# Minibinder interface with a Flavobacteriaceae hemerythrin-like protein

Target, a hemerythrin-like domain-containing protein (possibly a single domain of it): METHTVLIKTINKLITRHNDLNAKFLSFSVVADGETLKGMLRQHADMHRFFSLQLVYDLKTYIPEAELNLHRTFANAIEMGWEDIKSSLGFDNDKDLEKNLAEEHQKSAALCDEAFLQIPESMNNLKTTLEEHIAWHKKVSEYLPEIEE

Starting minibinder, 63 residues: MKLPEEDREILHELLKEMKEVFSRGSPFASDILLRWAKRINNPEAQKVAKMLEEAREAYRRRR

Predicted starting complex, target first:
Amino acid sequence: METHTVLIKTINKLITRHNDLNAKFLSFSVVADGETLKGMLRQHADMHRFFSLQLVYDLKTYIPEAELNLHRTFANAIEMGWEDIKSSLGFDNDKDLEKNLAEEHQKSAALCDEAFLQIPESMNNLKTTLEEHIAWHKKVSEYLPEIEE
Amino acid sequence: MKLPEEDREILHELLKEMKEVFSRGSPFASDILLRWAKRINNPEAQKVAKMLEEAREAYRRRR
Repeated sequence: METHTVLIKTINKLITRHNDLNAKFLSFSVVADGETLKGMLRQHADMHRFFSLQLVYDLKTYIPEAELNLHRTFANAIEMGWEDIKSSLGFDNDKDLEKNLAEEHQKSAALCDEAFLQIPESMNNLKTTLEEHIAWHKKVSEYLPEIEE
Repeated sequence: MKLPEEDREILHELLKEMKEVFSRGSPFASDILLRWAKRINNPEAQKVAKMLEEAREAYRRRR
């Protein structure tokens, strides 16, 4: 009956990561110095939230019984003491935040690539959704300063 | 799926989030939203896509 255990597990990893990045980027937007960077962080946080919900919706179209992580950390998030964390970790400026953003997008793109390999050809909407997610992560990574290899 | 209401709540959150993404003015992000709303077979999502297209057209006329 069920032949999609690996796909569901992989999509759940993406959902969890998107919800975590939503919370993380909102926290970064509070500490960022520049208004342009603050706005970009809020936009990226919104996209991660949207991406997580898209994955839930698209997958359930094909597998209505899928056990997906619907828990949203932002609703239950304890306010991060990010100012305290930043001080203790030594983040001094927007450049540190921009580097961290680029690294997170590279990780997200890699996870999306992994998930894409698991999608059956019959799940066209889910495939298209992931292709667009991959494109977005790669585009954003190109515009962030200094992506290290 | 046990509760159709849960699926309806997910779609409702998605539609609200689309508004947030659109209001922040990223054309690339907005295109992803519009394409997704058009390809799912759901009348409410299609209605939202039409609204977003109309708002985008109004924005272009101001530029």

The site was a largely helical surface formed by two stretches of the target, Gln43 to Pro64 and Asn125 to Lys139. Binder helix 1 lay along the first, and helix 2 spanned both. Every structure here, and every gain, loss or tie, was estimated by computation rather than measured. Each candidate was built from, and compared with, the best design so far, called the template.

## Helix 2 and the end of helix 1

L33F with R35W came out far behind in the prediction. Binder Leu33 had rested on target Met47 and Phe50, and Arg35 had formed a salt bridge with target Glu132. The candidate could not be placed reliably, so neither added bulk nor lost charge could be singled out.

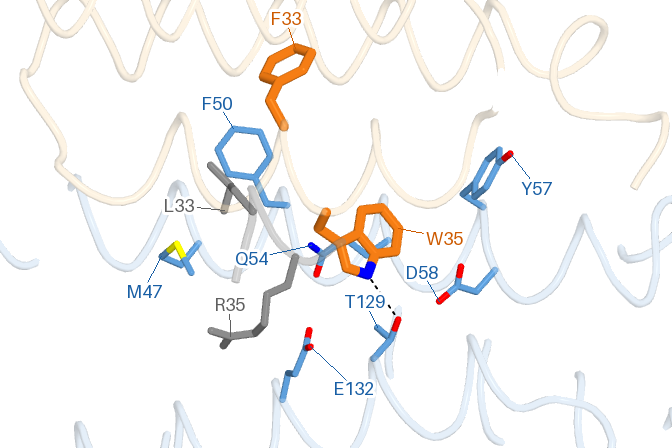
L33F and R35W near target Met47, Phe50 and Glu132, with old side chains gray, new ones orange and target residues blue. Each close-up shows one of several predicted models, with close polar atoms joined by dashes; the text counts only contacts that most of the models share.

V21I was predicted to improve binding and became the template. Isoleucine kept the valine's contacts with target Asp46 and Met47 and also reached Phe50, suggesting that the extra carbon filled nonpolar space. Binder Glu20 also no longer sat near the like charge of Asp46.

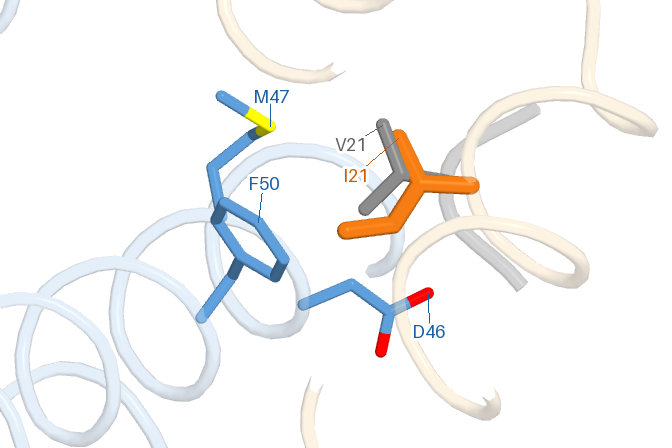
V21I with target Asp46, Met47 and Phe50.

For W36T with E44V, predicted affinity was much lower. Binder Trp36 had covered target Phe50, Gln54 and Tyr57 and hydrogen-bonded to Asp58. The smaller threonine touched Phe50 and hydrogen-bonded to Gln54, leaving Tyr57 and Asp58 behind. Binder position 44 had no lasting target contact in either form, and the two effects could not be separated.

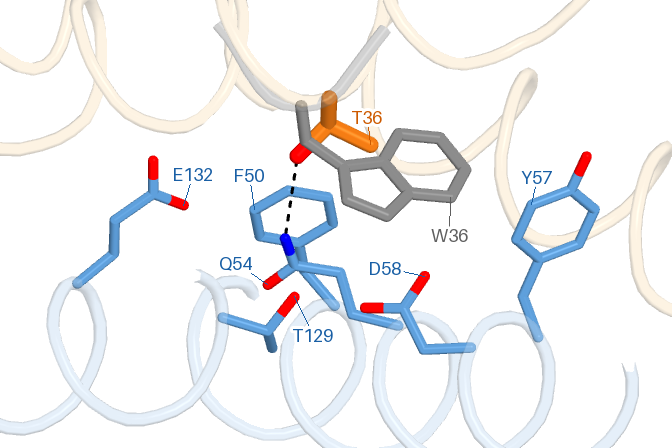
W36T with target Phe50, Gln54, Tyr57 and Asp58.

P27D scored about level with the template, which was retained. Neither proline nor aspartate at this helix 2 position engaged the target steadily.

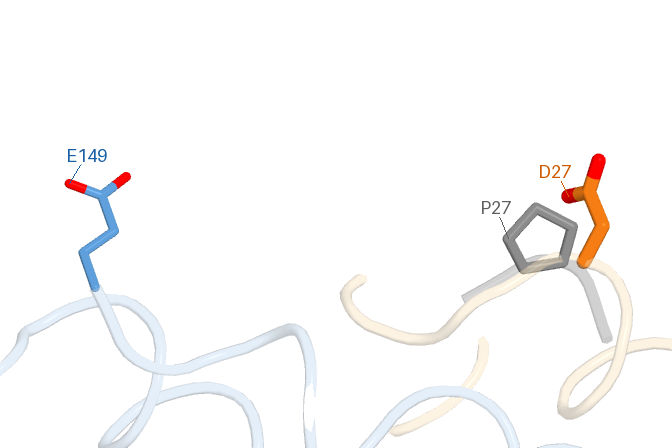
P27D with target Glu149.

## Helix 1 and the Phe50 to Lys60 face

Predicted binding was weaker with E6S, E13R and S26P. Binder Glu13 had formed a salt bridge with target Arg49; arginine put a positive charge there instead, a plausible cost. Binder Ser6 gave up the contact with target Leu70, while Pro26, in the loop, only grazed target Gln43.

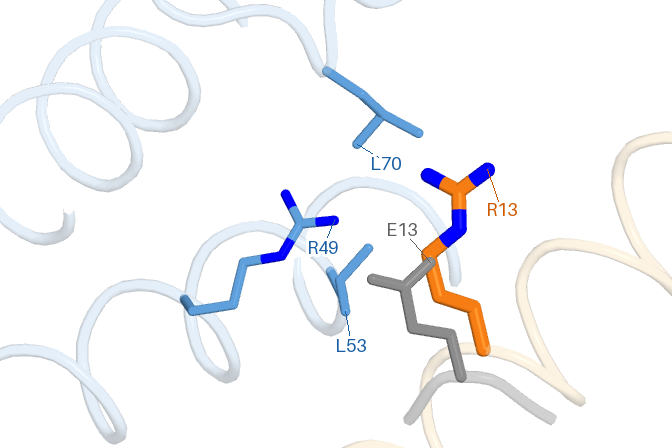
E13R with target Arg49 and Leu53.

The combination of L14R, M18K and L33F scored far below the template. Binder Leu14 had nestled among target Phe50, Leu53, Gln54 and Tyr57, a mostly nonpolar patch ill suited to a charge. The binder shifted, and Arg14 left that patch. Lys18 lost the methionine's light touch on target Phe50, and Phe33 met Gln54 instead of Met47 and Phe50.

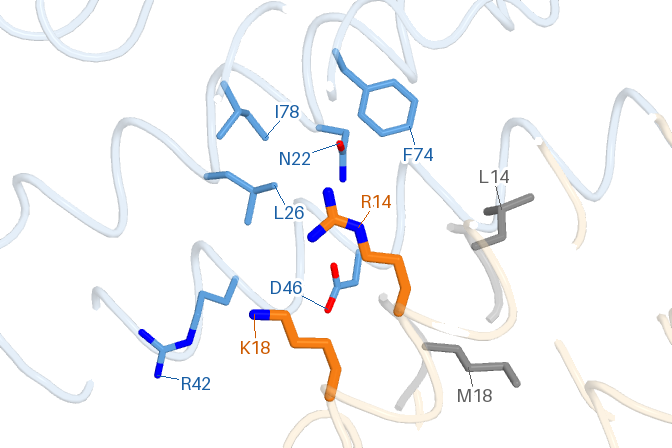
L14R and M18K with target Asn22, Asp46 and Phe74, the old binder overlaid on the new pose.

D7L with W36T came out ahead in the prediction and was carried forward. Binder Leu7 exchanged the aspartate's salt bridge to target Lys60 for packing against Tyr57, Lys60 and Thr61, while binder Glu6 took over the bridge. Thr36 touched target Phe50 and again hydrogen-bonded to Gln54. Since W36T had also appeared in a losing candidate, its partner mutation evidently mattered; Leu7 may have covered the part of Tyr57 that the tryptophan vacated.

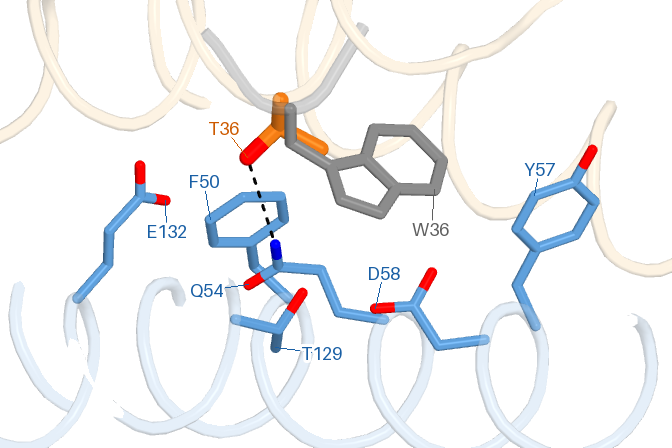
W36T with target Phe50, Gln54, Tyr57 and Asp58.

R24T, in the loop after helix 1, was predicted to impair binding. The binder's salt bridge to target Asp46 disappeared, and threonine offered no contact in return, which probably explained the loss.

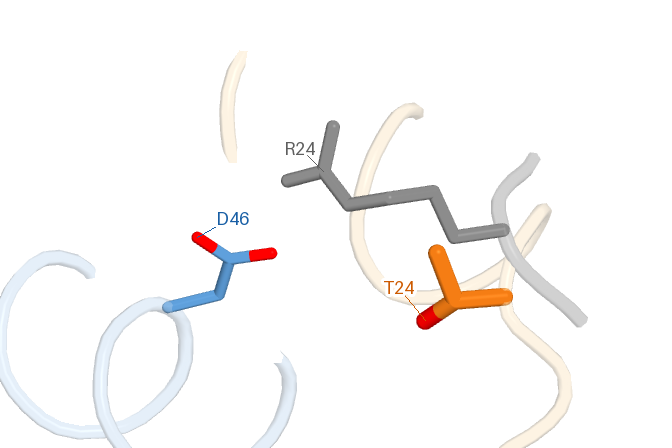
R24T with target Asp46.

Predicted affinity was far lower for I10M with L11E. Binder Met10 touched target Val56, Tyr57 and Lys60 just as isoleucine had. Glu11 stayed against Tyr57 and added a hydrogen bond to it, but the cost of partly burying a carboxylate may have outweighed that bond.

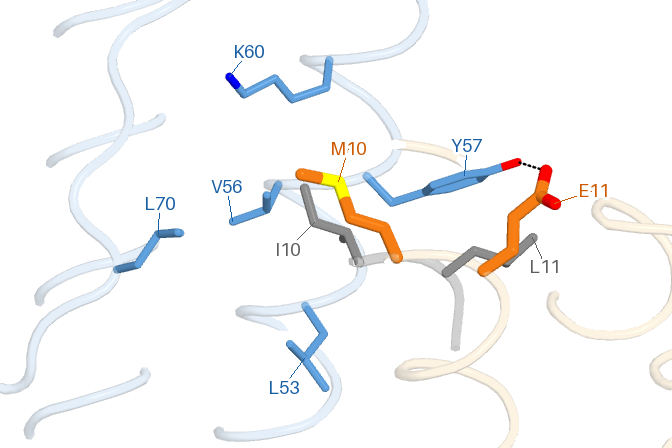
I10M and L11E with target Val56, Tyr57 and Lys60.

L14I alone scored below the template. Isoleucine kept target Phe50, Leu53 and Tyr57 but missed Gln54, and binder Glu17 and Ile32 lost contact with Leu53 and Phe50, respectively. Because the two side chains are isomers, this pointed to shape as well as hydrophobicity.

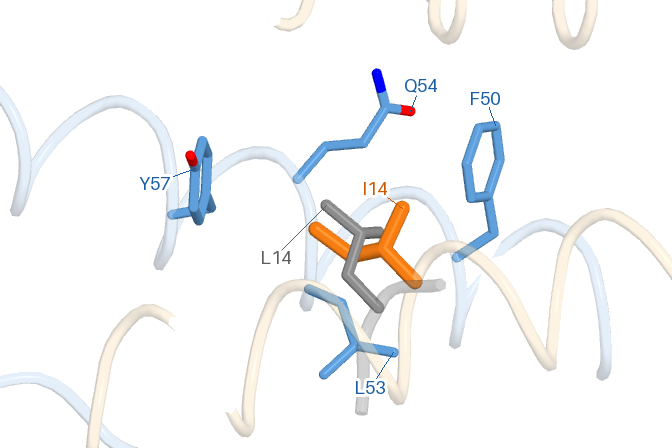
L14I with target Phe50, Leu53, Gln54 and Tyr57.

E6D with L14R fell far behind in the prediction. The shorter Asp6 lost the binder's salt bridge to target Lys60. Arg14 kept Leu53 but abandoned the rest of the leucine's patch and lay beside target Arg49, where repulsion was likely.

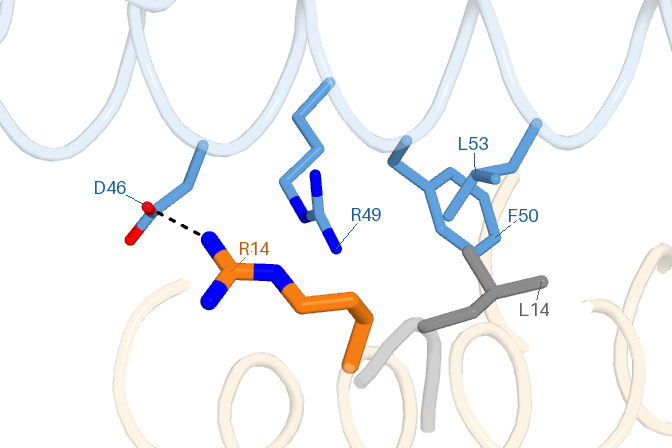
L14R with target Arg49, Phe50 and Leu53, the old binder overlaid on the new pose.

E6I, L14F and I40Y together gave much weaker predicted binding. Binder Ile6 could not sustain the bridge to target Lys60, and Phe14 lost Tyr57, perhaps because the ring fitted poorly. Tyr40, in the loop after helix 2, kept Tyr57 and gained a hydrogen bond to target Asp58, without rescuing the candidate.

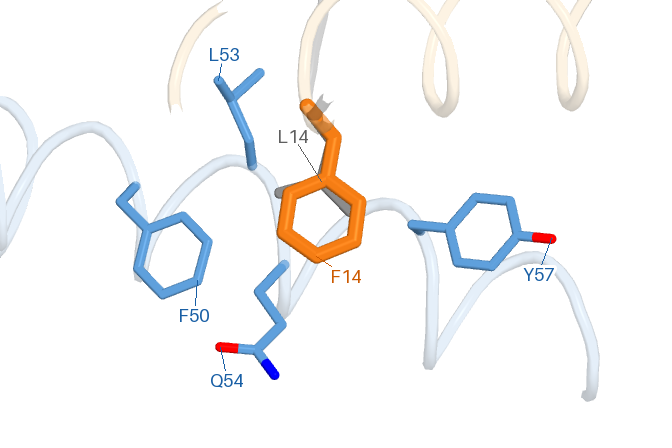
L14F with target Phe50, Leu53, Gln54 and Tyr57.

## The Met47 and Trp136 side and its neighbors

I21H, F28Y and L33A were predicted to impair binding greatly. Binder His21 kept the isoleucine's contacts and hydrogen-bonded to the backbone of target Asp46, but brought polarity next to Phe50. Tyr28 traded target Val140 and Tyr143 for Trp136, and Ala33 scarcely reached Phe50. Thinner nonpolar packing was a likely contributor.

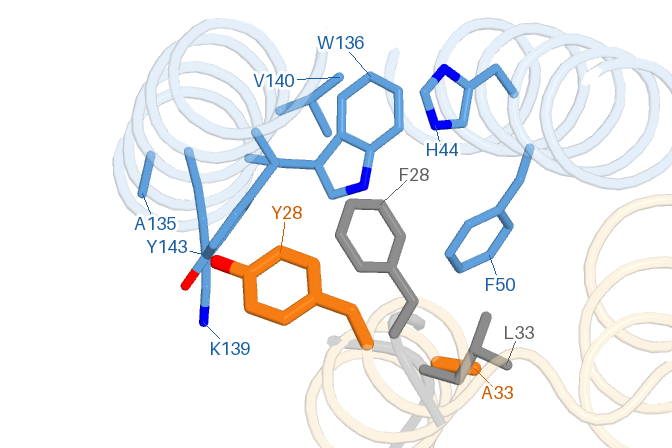
F28Y and L33A with target Phe50, Trp136, Lys139, Val140 and Tyr143.

With E13K, F28E and I40M, the candidate scored well below the template. Binder Lys13 and Met40 preserved contacts with target Leu53 and Tyr57, respectively. The clearest change was at binder position 28, where glutamate kept only Lys139 from the ring's contacts with target Lys139, Val140 and Tyr143.

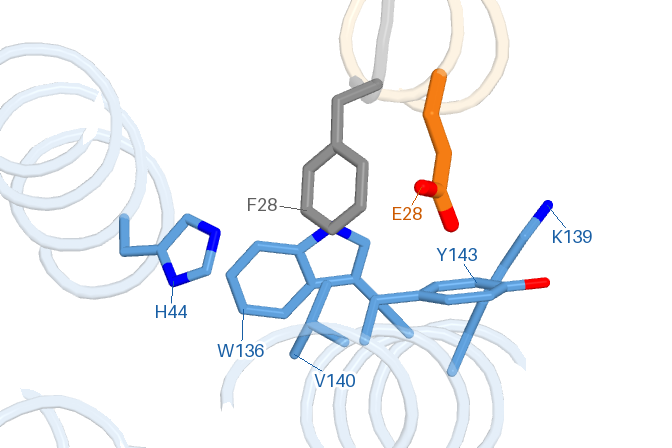
F28E with target Lys139, Val140 and Tyr143.

Predicted affinity was much lower for L11F, E17N and I32F. In the template, binder Leu11 lay against target Tyr57, Glu17 against Arg49, Phe50 and Leu53, and Ile32 against Phe50, Phe51 and Glu132. The new rings may have crowded the interface, but the modelled placement was too uncertain to tell.

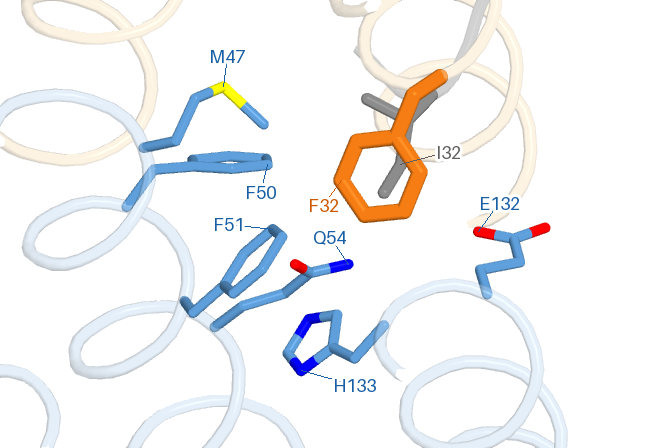
I32F with target Phe50, Phe51 and Glu132.

L14I, E17L and F28E came out behind in the prediction. Binder Ile14 again missed target Gln54. Leu17 removed a negative charge near target Asp46, and Glu28 formed a salt bridge with Lys139 while losing Val140 and Tyr143. As L14I had already fallen behind alone, the result said little about the other two mutations.

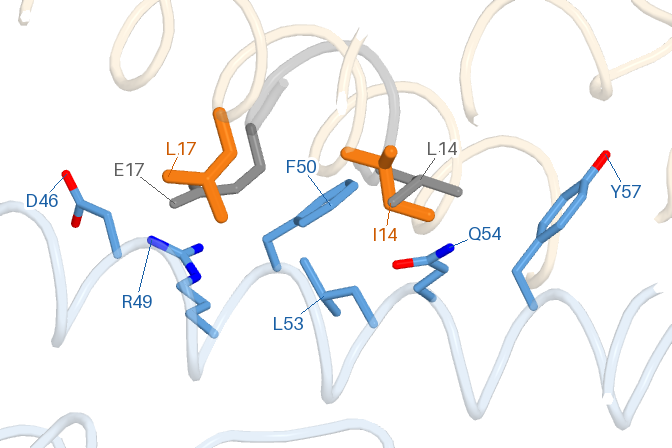
L14I and E17L with target Asp46, Arg49, Phe50, Leu53 and Gln54.

E6I, L11F and I32K made predicted binding far weaker. They removed the binder's bridging partner for target Lys60, enlarged the residue against Tyr57, and put a charge where Ile32 had met Phe50 and Phe51. No dependable binding position emerged, leaving the cause unresolved.

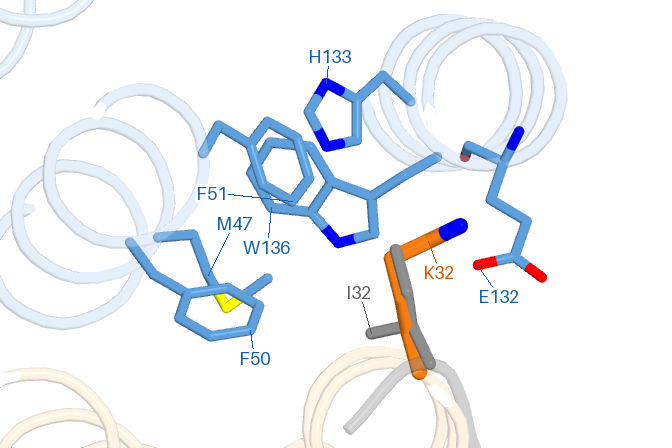
I32K with target Phe50, Phe51 and Glu132.

The candidate with E17L, S23P and R24P scored above the template and replaced it. Binder Leu17 lay against target Arg49 and Phe50 without the glutamate's likely repulsion from Asp46. Pro24 gave up the salt bridge to Asp46 but, unlike the earlier threonine, found a contact with target Met47. Pro23 had no steady partner, though the prolines may have stiffened the loop. Binder Ile32 also regained target Trp136. No single mutation could be credited.

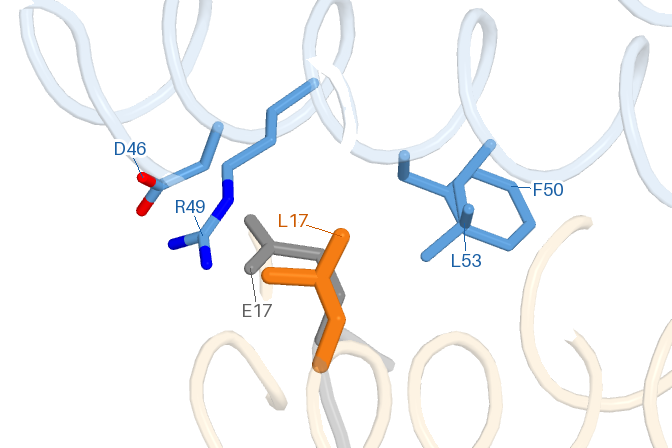
E17L with target Asp46, Arg49, Phe50 and Leu53.

I32V was predicted to impair binding sharply. Binder Ile32 had reached target Glu132 and Trp136, whereas valine touched only Met47, and Pro24 lost its own contact with Met47. One carbon fewer apparently left the side chain too short for this part of the site.

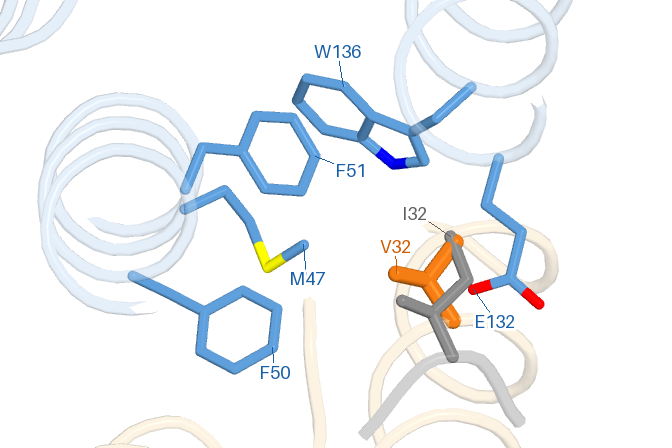
I32V with target Met47, Glu132 and Trp136.

## The resulting interface

The best design carried D7L, E17L, V21I, S23P, R24P and W36T. It came out far ahead of the start in the prediction, with a confidently modelled interface.

Final sequence: MKLPEELREILHELLKLMKEIFPPGSPFASDILLRTAKRINNPEAQKVAKMLEEAREAYRRRR

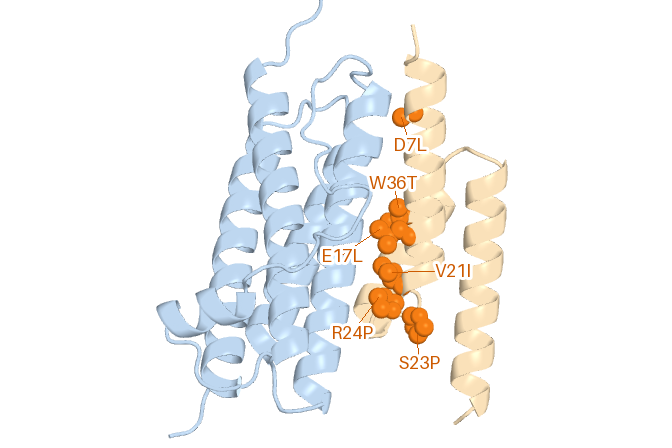
The final complex, with the target pale blue, the binder pale orange and side chains changed from the start as orange spheres.

The predictions favored closely fitted nonpolar side chains along target Phe50, Leu53 and Tyr57. Single mutations gave the firmest evidence: leucine over isoleucine at binder position 14, and isoleucine over valine at both 21, beside Phe50, and 32, beside Trp136. Combined mutations supported leucine at binder positions 7, 11, 17 and 33 and phenylalanine at 28, less conclusively.

Polar contacts in the favored design paired binder Glu6 with target Lys60, Arg35 and Arg39 with Glu132, and Thr36 with Gln54, the last favored only alongside Leu7. Binder position 24 did better with a target contact, whether arginine to Asp46 or proline to Met47.

The predictions disfavored candidates with charges at binder positions 11, 14, 28 or 32, larger rings at 11, 14, 32 or 33, or positive residues facing target Arg49. A new hydrogen bond or salt bridge was repeatedly not enough when nonpolar packing was lost elsewhere.